# Mutating a minibinder against a zeta toxin family protein

The target was a zeta toxin family protein from Mucilaginibacter rubeus.

Target sequence: MTLNNPQLLIVAGPNGAGKSAFSKDLSAAGASIFDADKEAVKIEALYPGLPGESVSYAVEQYFQDCVTQALKNKTDLTVETNLRDAGLMNIVTRFKENDYVASVIYIGLADVKQSMDRVTAQVKRGGHFVDTGSIYYNYIEGLKNF

Starting binder sequence: MIRDNPDTTIILIKDDGADISEKDWSKVLSLIKEILRKSNGNKPITEEIIIKLGTSDVDIVMEDLEEILKKLE

Predicted complex (target, then binder):
């Protein structure tokens, strides 16, 4: 039985960076993996036509529940994120205050075009659509917050 | 900036689309996973680890990662 502290792993990067492959390969065994895009797709499928703001609110509530359960149970958590807002830094601090070891992996792409091209390829294979404005915003803001 | 967070292991992967073999990529991922595992059992690395996929010889990247692992022992 290991005596290691529980892990918070943040896998960050712009759209199309391949965050899910990294999180799958690098997460601790048995870790919960939170993916906001995947949760948004599930909500949109259950409630077609739900306004984007309502989808975002529901995803955020699910994230807060994941955080609460991980801290309560002292379980490993991996978070996939574009890092588009600074609020995650408060989450990192909160986990460290609860004796977690935190690691951040940022997958940087050469430019916004690389991100857009990869999303285009993903969508052609059935992946989640992301509008060009959001791809640009996520790339710029994610890099700023990193 | 999240990279300025104290006592947090920071790994930056610069992916500019360069080709890397599946075998070499698996080795790099294995070393990264071991770094994460040892950081969980030891104090986090306070220095940034930068992995450049498009501009570095993979052997150099692996040597750098192995040196980091030695520091964690």

All structures and outcomes were computed rather than measured, with each effect judged by comparing predicted interfaces.

## The binder's strand and first helix

After I10P/L12M/D16Y/L29A, the binder was predicted to lose affinity relative to the starting design, which served as the first template. Binder residues 9 to 15 formed a strand paired with the target's strand from A102 to G108. Proline at position 10 kept the contact with target F146 but gave up V104, while alanine at helix position 29 lost most of the packing against target F22, D25 and L26. Binder M12 kept leucine's partners, and Y16 reached target A110. Lost hydrophobic packing and proline's poor fit in a strand were both plausible causes.

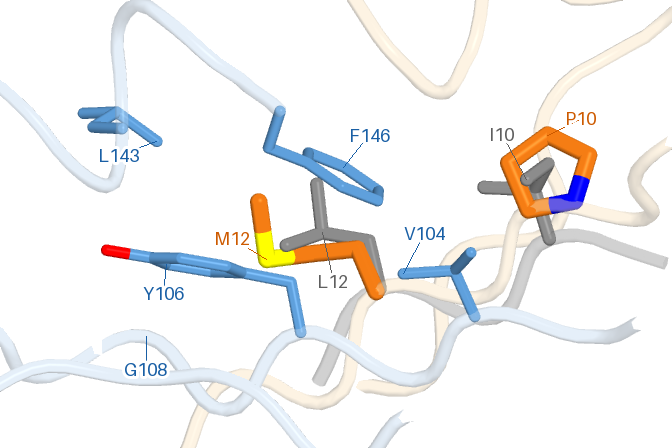
L12M and I10P near target V104, Y106 and F146, with old side chains in gray, new ones in orange and target residues in blue. Throughout, dashed lines are the polar contacts of just the one model drawn; some don't hold up in repeat predictions, and the text doesn't count them.

For L12Y/I13P/K33Q/L36F, the computed result was a large loss of binding, and the mutant could not be placed reliably on the target. In the template, I13 lay against target F22 and I105 and made backbone hydrogen bonds with Y106 and G108. Proline has no amide hydrogen to donate, so it probably broke the strand pairing, though the other mutations may have contributed.

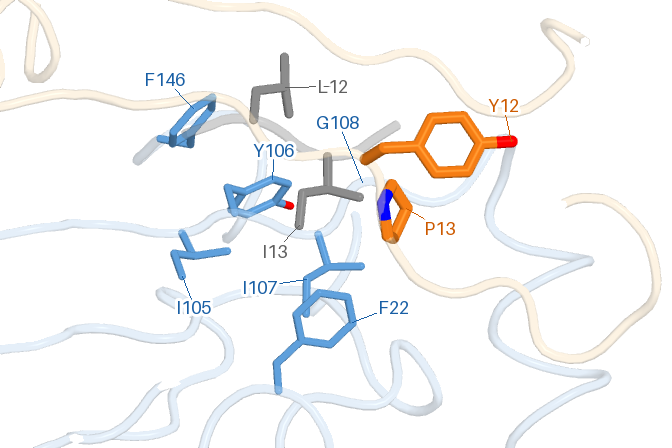
I13P and L12Y laid onto the template's pose, beside target F22, I105, Y106 and G108.

The modeled complex suggested that D7S/I10V/I11L/I32M loosened binding. The shorter binder V10 no longer reached target V104, and L11 kept its backbone bonds but lost its packing on target I105. In the binder's helix, M32 added contacts with target F22 and I105, apparently too little to compensate.

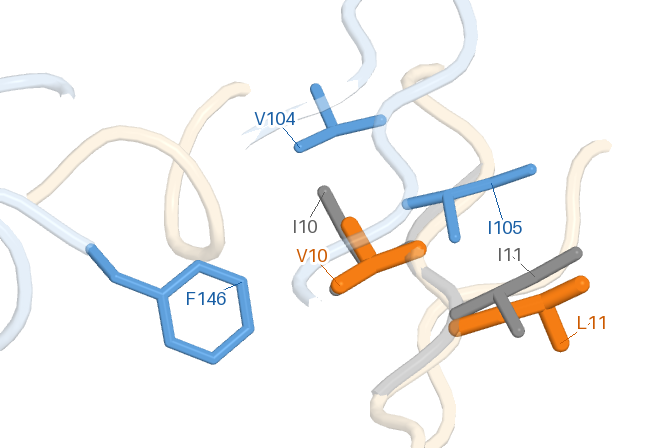
I11L and I10V with target V104, I105 and F146.

With K14Q/S39A, predicted binding improved, and this mutant became the template. Before and after, strand position 14 only grazed target G108, and helix position 39 only grazed target V101. New packing appeared elsewhere, between binder T8 and target S103 and between binder L36 and target L26. Alanine favors helices more than serine does and may have steadied this one, but the direct contacts did not explain the gain.

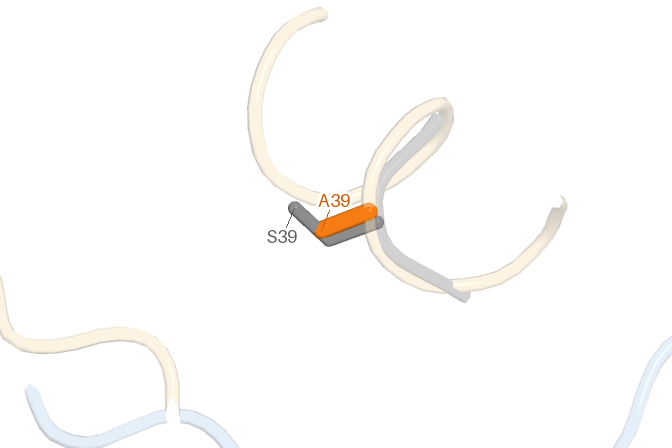
S39A, with no target residue close enough to be drawn.

## The N-terminal loop and the adjoining strand

Were the binder to take on M1S/I2F/T8V/T9N, the expected result would be about the same binding, so the template stayed. Binder F2 occupied isoleucine's hydrophobic site among target L83, M89, V104 and F146 and also reached L88, while binder N9 added a hydrogen bond to target S103. In exchange, S1 packed less than methionine, and the binder's loop lost its hydrogen bonds to target K96. These changes may have canceled out.

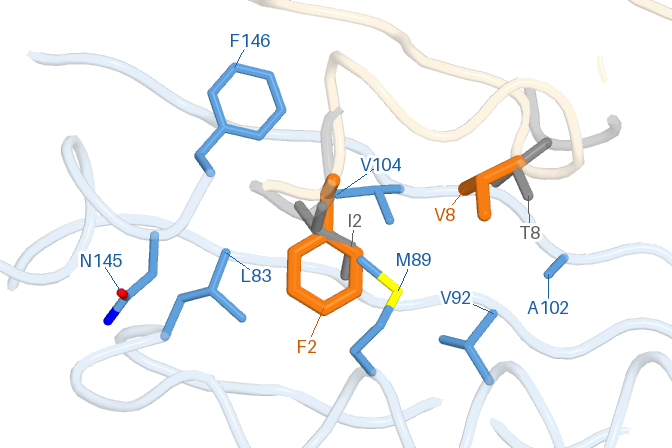
I2F and T8V among target L83, M89, A102, V104 and F146.

After I10P/L12N, predicted affinity fell sharply, and no dependable complex emerged. The template's I10 and L12 together covered target V104, Y106 and F146. Putting a proline in the strand while making a neighbor on the same face polar probably disturbed both backbone geometry and packing.

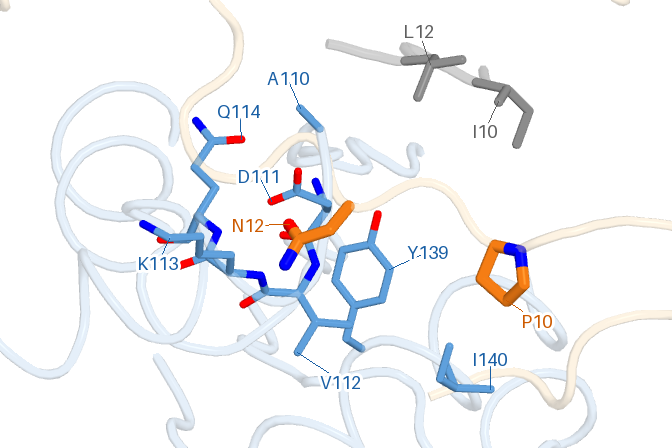
I10P and L12N laid onto the template's pose, with target A110, Q114, Y139 and I140.

For I2L/P6Q/T8Y/D16E, the prediction was a large loss of binding. Binder L2 still filled the hydrophobic site, but Y8 now made the backbone bonds to target A102 and V104 that had belonged to T9, suggesting that the strand had slipped in register. At its far end, binder E16 brought a negative charge close to target D117. Either change could have been costly.

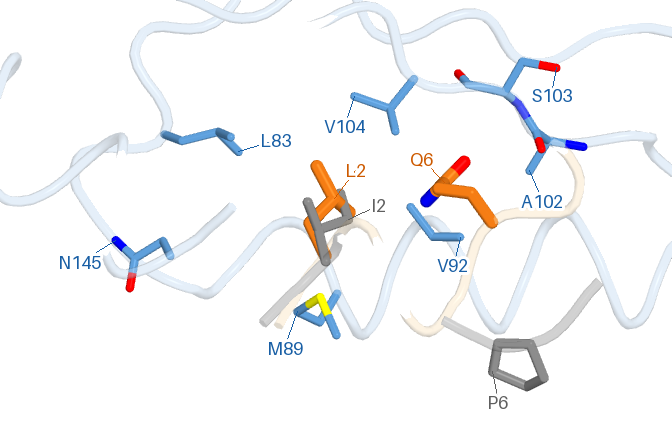
I2L and P6Q near target L83, M89, A102, S103 and V104.

The modeled complex suggested that D7L/D15S loosened binding greatly. Binder D15 had formed a salt bridge with target R118, hydrogen-bonded through its backbone to G108 and Q114, and rested on L109. Serine kept none of these interactions. Meanwhile, binder L7 settled against target V92 and A102 to V104, and binder N5 and T8 let go of target K96. The strand seemed to have lost an anchor at one end and been rearranged at the other.

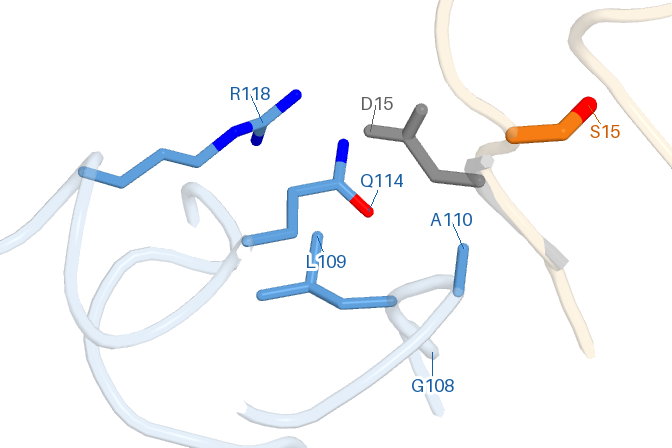
D15S beside target G108, L109, Q114 and R118.

## Hydrophobic surfaces flanking the strand

With I32M/A39V, predicted binding held steady, and the template was kept. Binder M32 retained target L26 and added F22, while V39 remained at the fringe near target V101 and S103. The helix accommodated these larger or longer side chains without evident benefit.

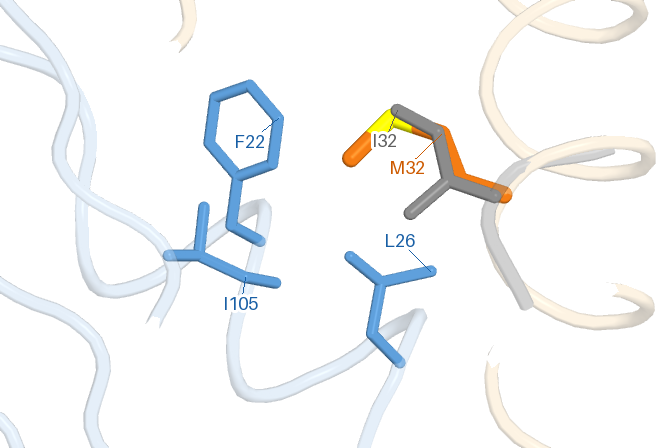
I32M with target F22, L26 and I105.

Were the binder to take on R3W/W25L, a loss of binding would be expected. Binder W3 entered the site formed by target L83, M89, V92, V104 and F146 and lost arginine's backbone bond to F146. Binder I2 lost target L83 and M89, so the tryptophan seemed mostly to displace existing packing. In the binder's helix, L25 scarcely reached target F22, against which W25 had rested.

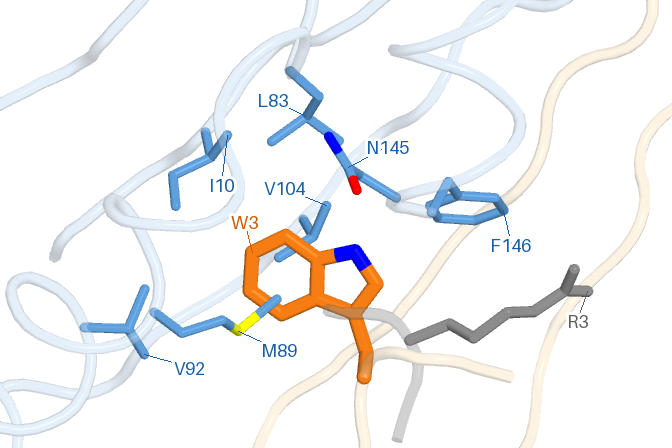
R3W among target L83, M89, V92, V104 and F146.

## The strand along target V104 to G108

After P6G/I11M, the binder showed lower predicted affinity. Its I11 had made backbone bonds with target V104 and Y106 and leaned on I105. M11 lost these and lay against target Y106 and F146 instead, suggesting a displaced strand. Binder G6 also lost proline's backbone bond to target K96, and glycine's flexibility may have helped the segment move.

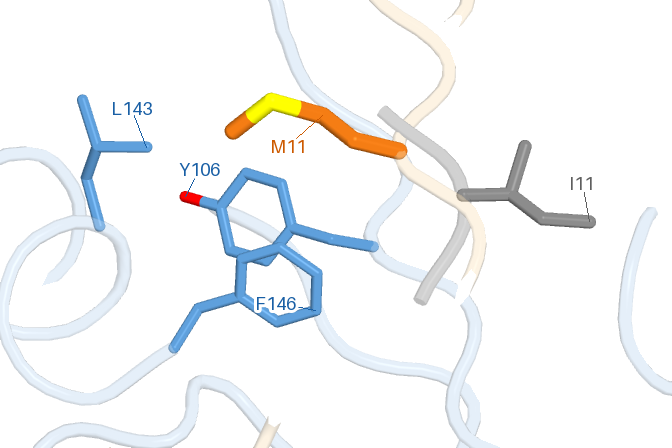
I11M with the old binder laid onto the new pose, near target Y106, L143 and F146.

For I11L/D15N, the computed result was weaker binding. Binder L11 kept isoleucine's contacts this time. N15 retained the backbone bond to target G108 but lost the R118 salt bridge and the contacts with L109 and Q114. Since asparagine is close to aspartate in size, the missing charge was a likely cause, although I11L could have shared the cost.

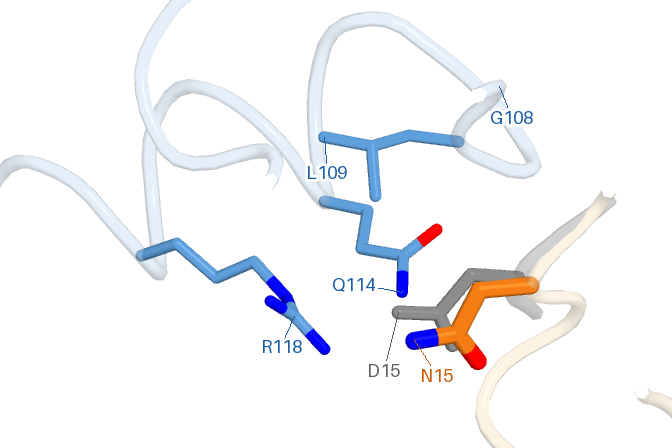
D15N beside target G108, L109, Q114 and R118.

Modeling suggested that I11P/D15G/D16P/G41M loosened binding severely, leaving no trustworthy placement on the target. Binder P11 lacked an amide hydrogen for strand pairing, and G15 had no carboxylate to offer target R118. These seemed likelier causes than the mutations at binder positions 16 and 41, which had made only glancing contact.

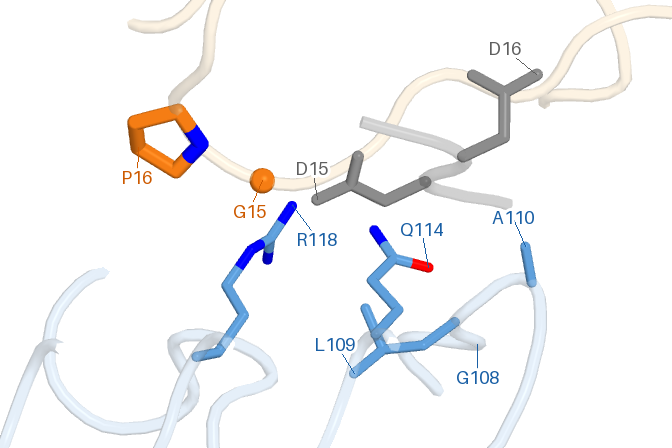
D15G and D16P laid onto the template's pose, near target G108, A110, Q114 and R118.

## Around the target's termini

With R3W/N40M, predicted binding weakened greatly. Binder W3 again took up the hydrophobic site and lost the backbone bond to target F146, and now binder I2 also lost its backbone bond to target N145. Binder M40 traded a hydrogen bond to the backbone of target N5 for packing on Q7 and S103. The new packing apparently could not replace the lost hydrogen bonds.

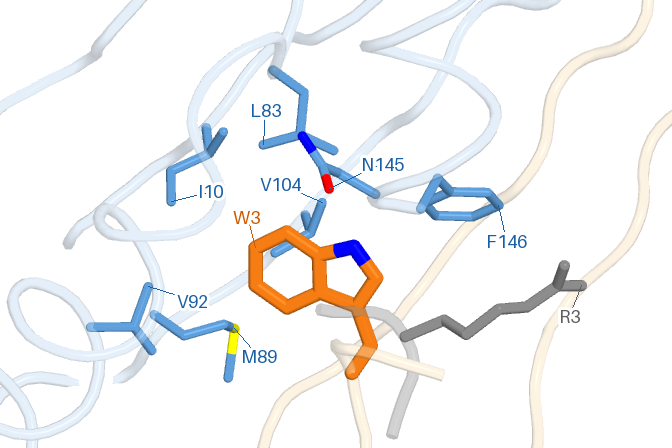
R3W near target L83, M89, V92, N145 and F146.

Were the binder to take on M1S/N40D, no real change in binding would be expected, and neither mutation was kept. Binder S1 replaced methionine's packing on target N145 and F146 with a hydrogen bond to the F146 backbone. Binder D40 lost the bond to target N5, which suggested that this bond was dispensable and made R3W the likelier cause of the previous loss.

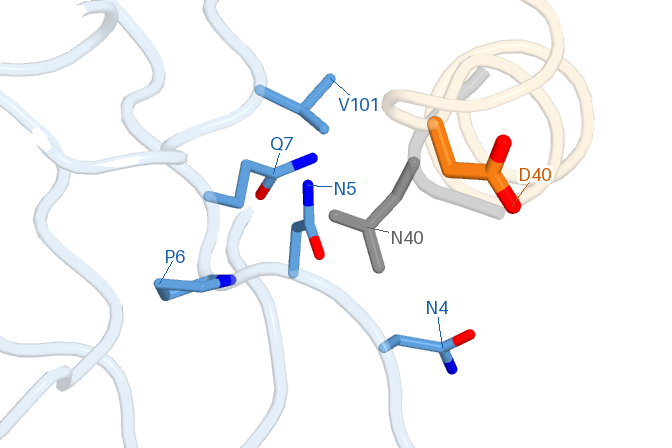
N40D with target N4, N5, Q7 and V101.

After T8V/L12N, predicted affinity was on par with the template, which stayed in place. Binder V8 exchanged its hydrogen bond to target K96 for packing on V104, and N12 kept target F146 while losing Y106. That L12N was tolerated here pointed to proline as the main problem in I10P/L12N.

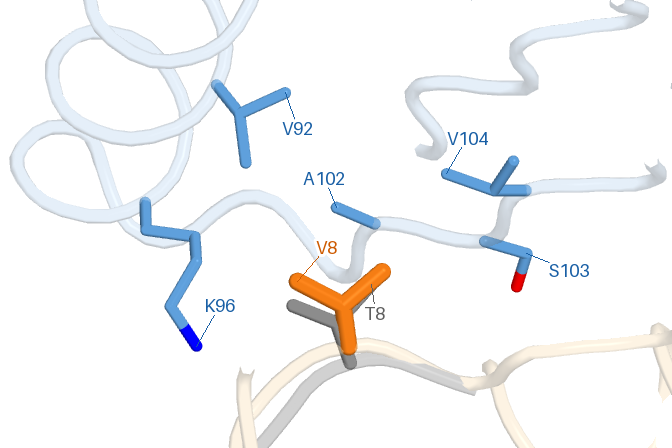
T8V near target K96, A102, S103 and V104.

## The strand beside target F22 and I105

For I10V/I13Y, the computed result was a large loss of binding, with no reliable bound arrangement. The template's I13 sat against target F22 and I105, where tyrosine may have been too bulky. I10V had already appeared in a weaker mutant and may have added to the damage.

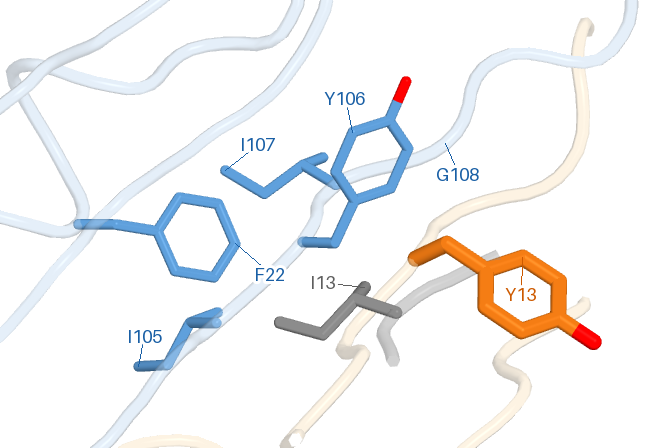
I13Y laid onto the template's pose, beside target F22, I105 and I107.

The modeled complex suggested that M1S/I10V/I13L/N40D loosened binding. Binder V10 again lost target V104, while L13 kept its backbone bonds and target F22 but lost I105. Because M1S/N40D had been neutral, suspicion fell on the two strand mutations.

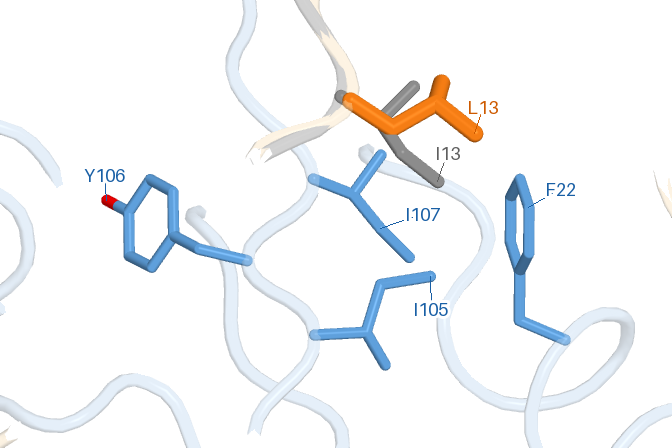
I13L with target F22, I105, Y106 and I107.

With T9N/I13L/K38R/E73Q, predicted binding improved, and this mutant became the template. Binder N9 preserved the strand pairing and added a hydrogen bond to the hydroxyl-bearing target S103, L13 behaved as before, and R38 and Q73 made no lasting target contact. Binder Q14 gained contacts with target G108 and L109, but it had done so in weaker mutants too. N9 was a plausible contributor, although it was never isolated and had earlier appeared in a neutral mutant. The tolerance of I13L here implicated I10V in the preceding loss.

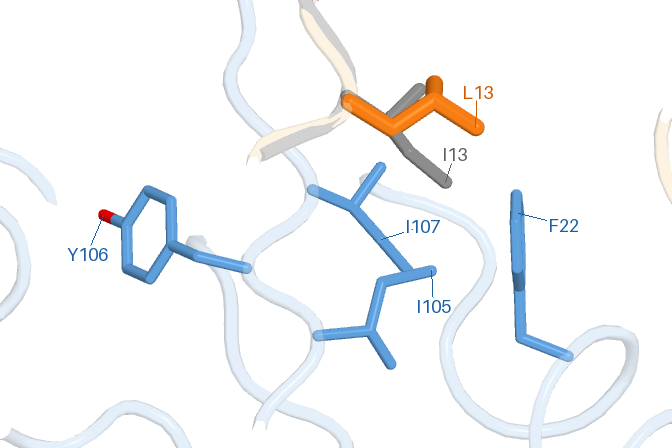
I13L beside target F22, I105, Y106 and I107.

## The whole interface

The best design carried T9N/I13L/Q14 and A39 in its strand and helix, with the full set of mutations being T9N/I13L/K14Q/K38R/S39A/E73Q. It was predicted to bind far better than the start, with a confidently modeled interface.

Final binder sequence: MIRDNPDTNIILLQDDGADISEKDWSKVLSLIKEILRRANGNKPITEEIIIKLGTSDVDIVMEDLEEILKKLQ

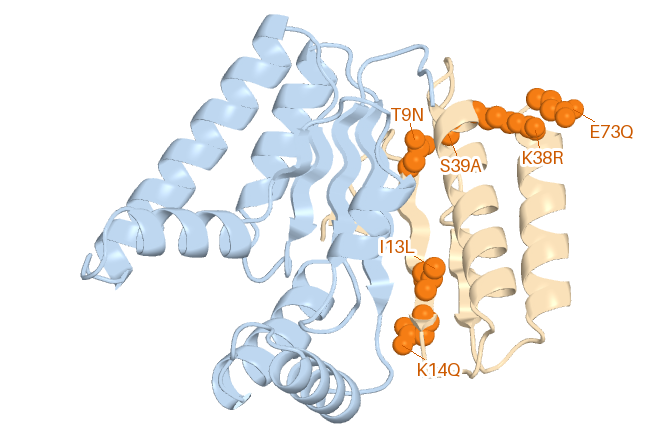
The final complex, with the target in pale blue, the binder in pale orange and side chains that differ from the start as orange spheres.

Since mutations always came in groups, preferences at single positions remained inferences. Above all, the predictions favored an intact binder strand paired with target A102 to G108. That meant isoleucine at binder positions 10 and 11, leucine or isoleucine at 13 against target F22, and a negatively charged aspartate at 15 facing target R118. A small polar residue such as asparagine suited position 9 beside target S103, while position 12 was more forgiving.

Around the strand, the predictions favored a hydrophobic binder residue 2 against target L83, M89, V104 and F146, with the backbone of residues 2 and 3 bonded to the target's C-terminus. They also favored keeping large hydrophobic side chains at helix positions 25, 29 and 32 over target F22 and L26. They disfavored proline in the binder's strand, valine at 10, tyrosine at 13, an uncharged residue at 15, tryptophan at 3, and loop mutations that shifted the strand's register.